Antibody variants against an Acetobacteraceae ester cyclase

The target, an ester cyclase from Acetobacteraceae: MSPAEEANAAAIRAFYAELWEQGDLSRLPALMHEEVAFQGTFGQVMRGHDAFAAYVRSVRLAFSEYRCDVRDLLAQDDRVAARVGFSGRHEAGPFLDFPPTGRNLTWEGVGFFRLEAGRIRHLWVMGDMLGLLGQLKG

The starting antibody Fv, numbered sequentially along each chain: VH: QVQLQESGPGLVKPSQTLSLTCSFSGFSLSRLDSAFGWIRQPSGKGLEWLAHITSLDLKYYNPSLKSRLTISKDTSKNQVSLKITSVTAADTAVYFCAHLNIFMRAYDYWGQGTLVTVSS VL: DIQMTQSTSSLSASVGDRVTITCRASQSVTDALNWYQQKPGKAVKLLIYYADVLHSGVPSRFSGSGSGTDYTLTISSLQQEDFATYFCQQSLTVSYTFGQGTKLEIK

All structures and binding effects described here are computed, not measured.

1. VH Arg105 hydrogen-bonds to the backbone of target Ser58 and Pro94 and rests against Leu61 and Pro94. What does VH p.Arg105Tyr do? It is predicted to impair binding, so the start remains the running best. Tyrosine meets target Pro94 and Asp97 and bonds to the Leu96 backbone, apparently a poor exchange for arginine's contacts.

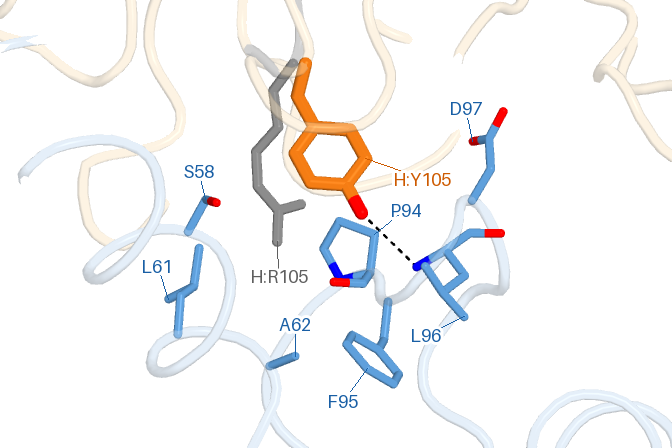
VH p.Arg105Tyr, with the old side chain gray, the new one orange, and target residues including Ser58, Pro94 and Leu96 blue. Each close-up shows one of several predicted models, with close polar atoms joined by dashes; only those that persist from model to model count as bonds in the text.

2. VH Phe103 touches target Phe42, Gln44, Tyr55, Val59 and Leu96, and its backbone bonds to Ser58. What if VH p.Phe103Trp accompanies VH p.Arg105Tyr? The pair is predicted to destabilize the complex greatly. Tryptophan gains target Met46 but loses Ser58, Val59 and Leu96. Since Tyr105 alone costs less, the bulkier ring probably adds harm.

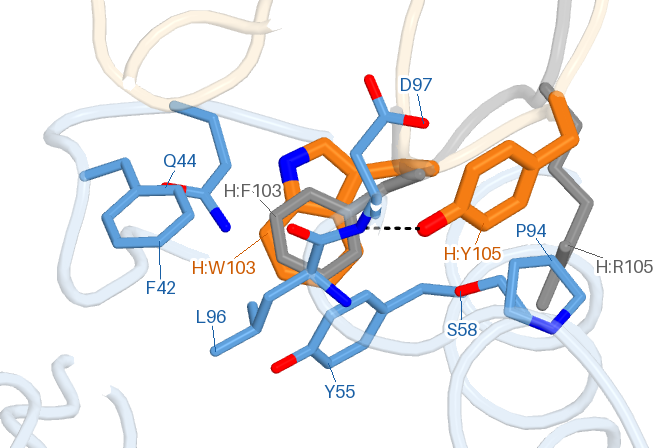
VH p.Phe103Trp and p.Arg105Tyr near target Phe42, Tyr55, Pro94 and Asp97.

3. VL Tyr50 lies against target Ala54, Arg57 and Ser58, bonding to the Ser58 backbone. How does VL p.Tyr50Gln fare together with VH p.Phe103Tyr? The combination is predicted to be harmless, but is not kept. Tyr103 retains only target Tyr55 and Ser58, while Gln50 bonds to Arg57 and the Ala54 backbone, so gains may offset losses.

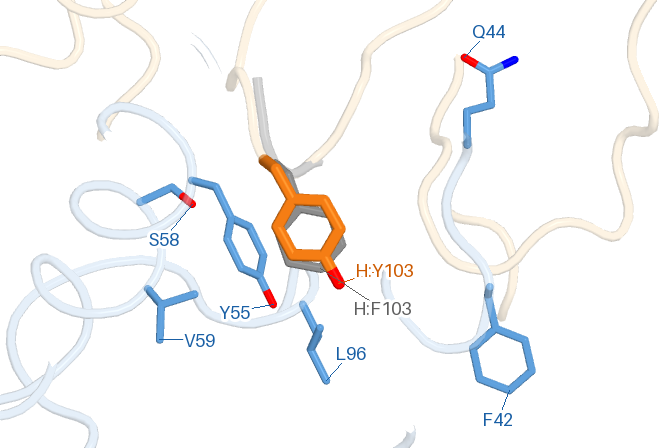
VH p.Phe103Tyr among target Phe42, Tyr55, Ser58 and Leu96.

4. VH Thr54 sits against target Asp97. What follows from VH p.Thr54Tyr? This mutation is predicted to improve binding and joins the running best. Tyrosine still touches Asp97, now alongside VH Leu58 and Tyr60, although VH His52 loses its bond there. Closer packing around the aspartate may be responsible.

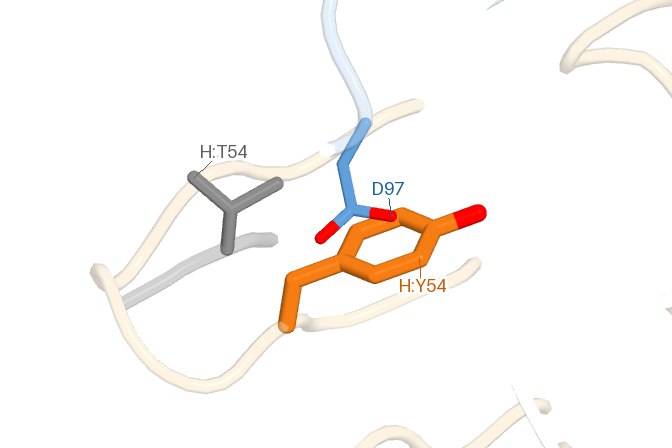
VH p.Thr54Tyr beside target Asp97.

5. VH Arg105 and VL Tyr50 both bond to the target Ser58 backbone. What happens with VH p.Arg105Pro plus VL p.Tyr50Gly? The variant is a far poorer predicted binder. It cannot be placed reliably on the target. Neither new side chain can donate those bonds, a plausible cause, though the blame cannot be divided.

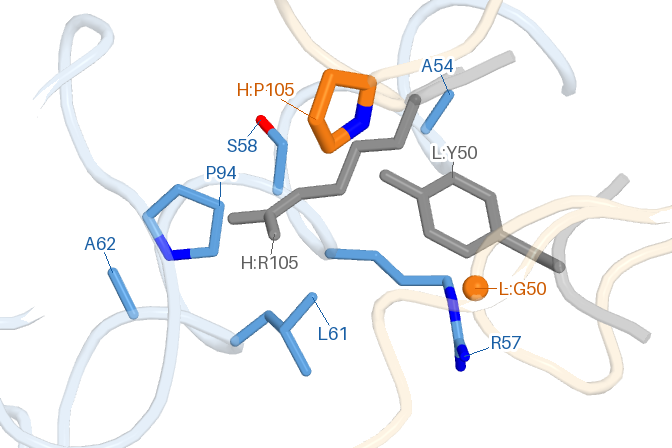
VH p.Arg105Pro and VL p.Tyr50Gly with target Ala54, Arg57, Ser58 and Pro94.

6. What does VH p.Arg105Thr do alone, where arginine reaches target Ser58, Leu61 and Pro94? It is predicted to be very harmful. The binding geometry becomes uncertain; threonine is polar, but probably too short to bridge the two stretches of backbone.

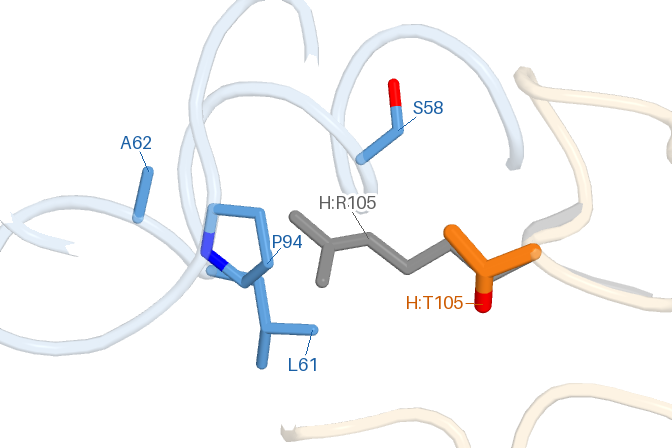
VH p.Arg105Thr laid onto the earlier design's pose, near target Ser58, Leu61 and Pro94.

7. VH Tyr60 bonds to the target Asp97 backbone and contacts Asp97 and Pro99. How does VH p.Tyr60Met compare? Binding is predicted to be severely impaired. Methionine only grazes Pro99 and lacks a hydroxyl for the bond, suggesting that this target loop favors a ring with a polar tip.

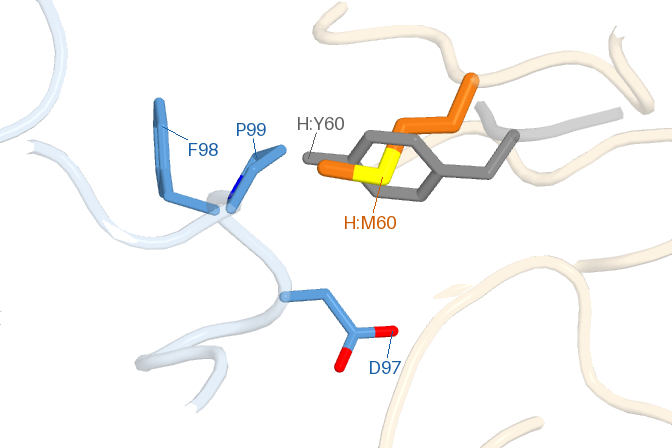
VH p.Tyr60Met beside target Asp97, Phe98 and Pro99.

8. VL Asp31 makes marginal contact with target Arg57. What is the effect of VL p.Asp31Gly? Predicted binding is essentially unchanged, and the running best stands. Glycine makes no lasting target contact, so the aspartate's charge probably contributes little.

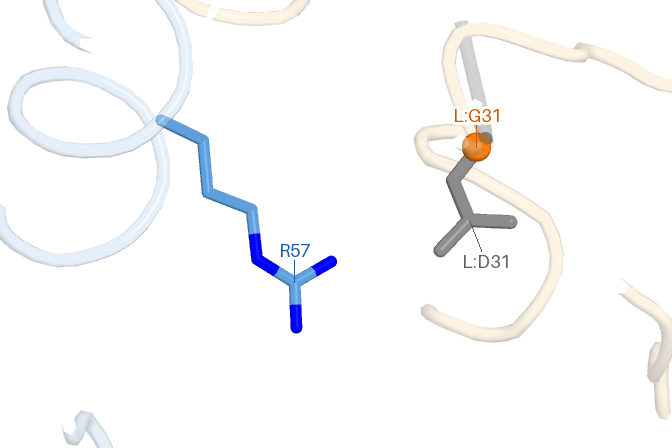
VL p.Asp31Gly near target Arg57.

9. With VH Arg105 still spanning target Ser58, Leu61 and Pro94, what does VH p.Arg105Ile bring? It is predicted to destabilize the complex sharply. No dependable arrangement emerges, perhaps because a branched hydrocarbon offers neither arginine's reach nor its hydrogen bonds.

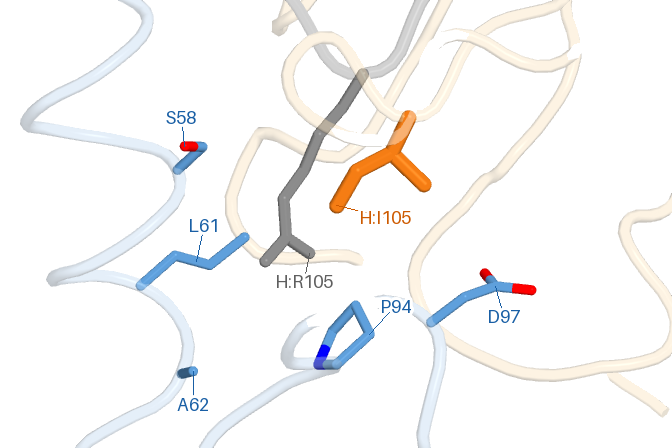
VH p.Arg105Ile with target Ser58, Leu61, Pro94 and Asp97.

10. VH Phe36, in CDR-H1, has no persistent contact with the target. How does VH p.Phe36Ser turn out? It gives a poorer predicted binder. Serine makes no such contact either, and mixed shifts elsewhere do not explain the result. The ring may support the antibody's own structure.

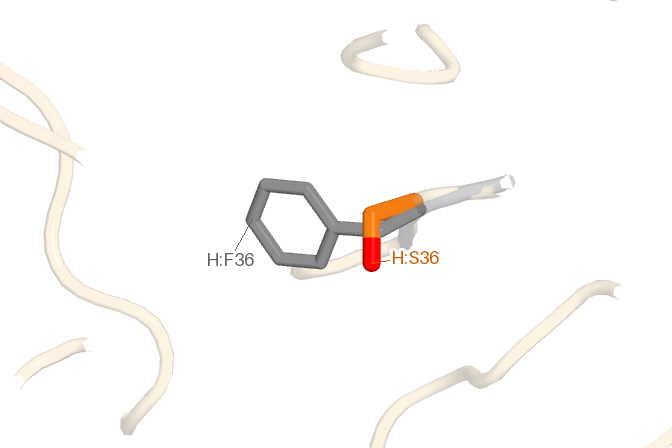
VH p.Phe36Ser, with the old binder laid onto the new pose and no target residue close enough to draw.

11. VL Val53 just brushes target Arg57. What comes of VL p.Val53Thr? The mutation is predicted to be helpful and is carried forward. Threonine settles against target Asp50, where a polar side chain of valine's size plausibly suits the charged helix surface better.

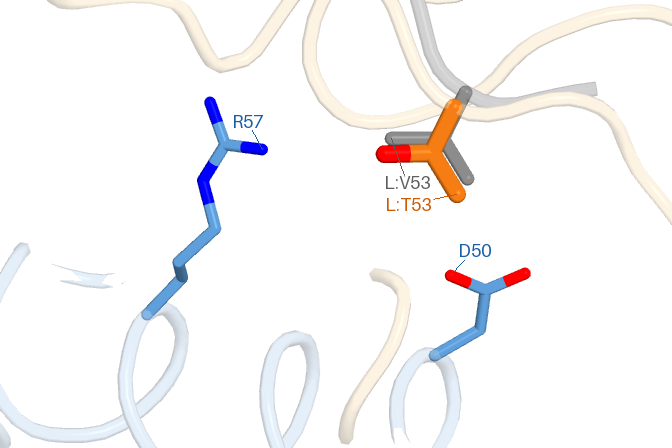
VL p.Val53Thr near target Asp50 and Arg57.

12. VL Thr30 skims target Leu61, while VL Ser95 has no regular target partner. What do VL p.Thr30Arg and p.Ser95Tyr do together? They are predicted to be neutral, and neither is retained. Arg30 lies against Leu61 and bonds to the target backbone at Leu61 and Phe63; Tyr95 stays unengaged. These contacts leave the lack of gain unexplained.

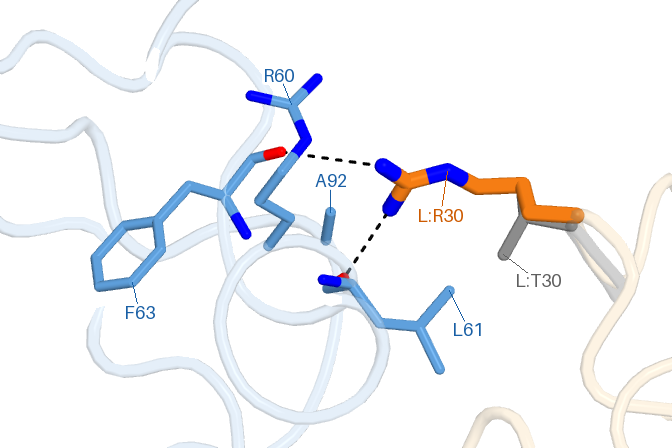
VL p.Thr30Arg with target Arg60, Leu61, Phe63 and Ala92.

13. VL Tyr96, initially bonded to target Asp97, now has no stable target contact. What if VL p.Tyr96Phe accompanies VL p.Thr30Arg, replacing the threonine near target Leu61? This pair is predicted to stabilize the complex, and both enter the running best. Arg30 touches Leu61 and bonds to its backbone, Phe96 stays clear of the target, and VH Arg105 loses its backbone bonds and Leu61 contact. Removing an unused hydroxyl may help, but neither mutation is tested alone.

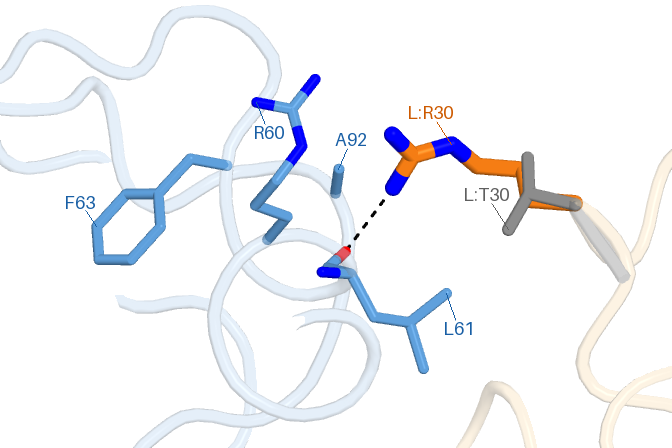
VL p.Thr30Arg beside target Arg60, Leu61, Phe63 and Ala92.

14. VH Tyr54 leans on target Asp97. What does VH p.Tyr54Ser change? It is predicted to be harmless, though the running best keeps tyrosine. Serine scarcely reaches Asp97, but VH His52 regains its bond there, which may compensate. A ring is apparently not essential.

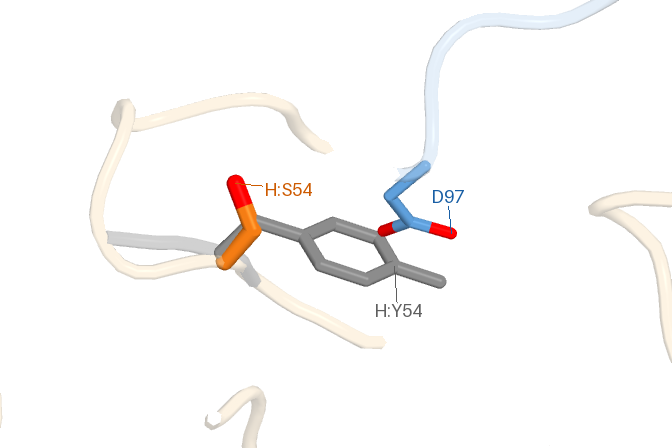
VH p.Tyr54Ser next to target Asp97.

15. VH Arg105 now only rests on target Pro94. How does VH p.Arg105Ile fare in this setting? It is predicted to impair binding, less severely than in trial 9, and is dropped. Isoleucine contacts target Ser58 instead. The smaller penalty may reflect arginine having no backbone bonds left to lose.

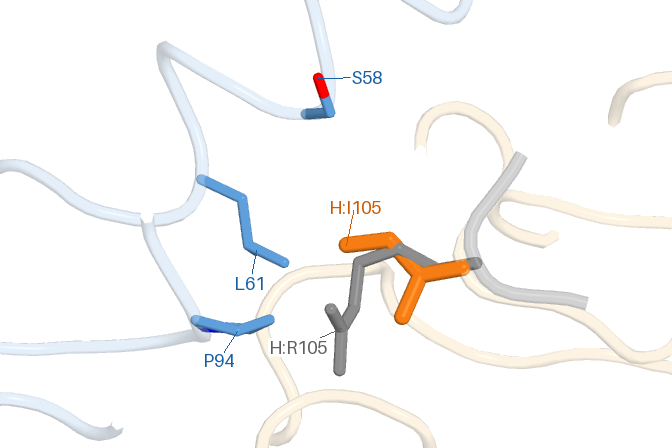
VH p.Arg105Ile near target Ser58, Leu61 and Pro94.

The overall best comes from trial 13 and carries VH p.Thr54Tyr with VL p.Thr30Arg, p.Val53Thr and p.Tyr96Phe. It is a far better predicted binder than the start, with a confidently modelled interface.

Its sequence: VH: QVQLQESGPGLVKPSQTLSLTCSFSGFSLSRLDSAFGWIRQPSGKGLEWLAHIYSLDLKYYNPSLKSRLTISKDTSKNQVSLKITSVTAADTAVYFCAHLNIFMRAYDYWGQGTLVTVSS VL: DIQMTQSTSSLSASVGDRVTITCRASQSVRDALNWYQQKPGKAVKLLIYYADTLHSGVPSRFSGSGSGTDYTLTISSLQQEDFATYFCQQSLTVSFTFGQGTKLEIK

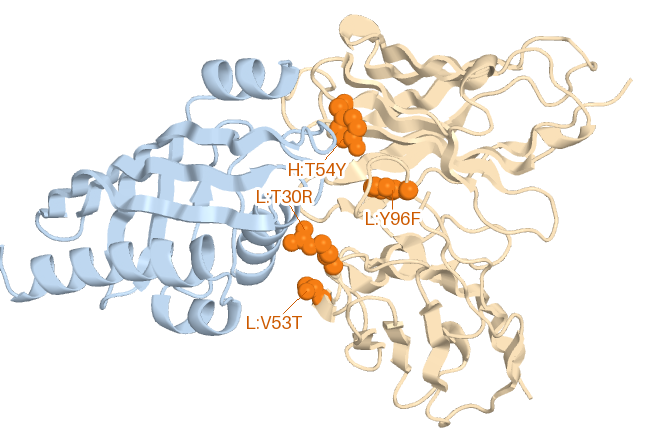
The final complex, with the target pale blue, the binder pale orange and side chains that differ from the start as orange spheres.

Against this target, the predictions favor tyrosine at VH 60, bonding to the target Asp97 backbone, and arginine at VH 105, beside target Pro94. At VH 103 they favor phenylalanine against target Tyr55, with tyrosine tolerated alongside VL Gln50. VH 54 accepts tyrosine or serine. Along the target's helix, the best design places VL Thr53 near Asp50, VL Tyr50 and Asp52 at Arg57, and VL Arg30, favored together with VL Phe96, at Leu61. The predictions argue against replacing VH Arg105, and against methionine at VH 60, serine at VH 36 and probably tryptophan at VH 103.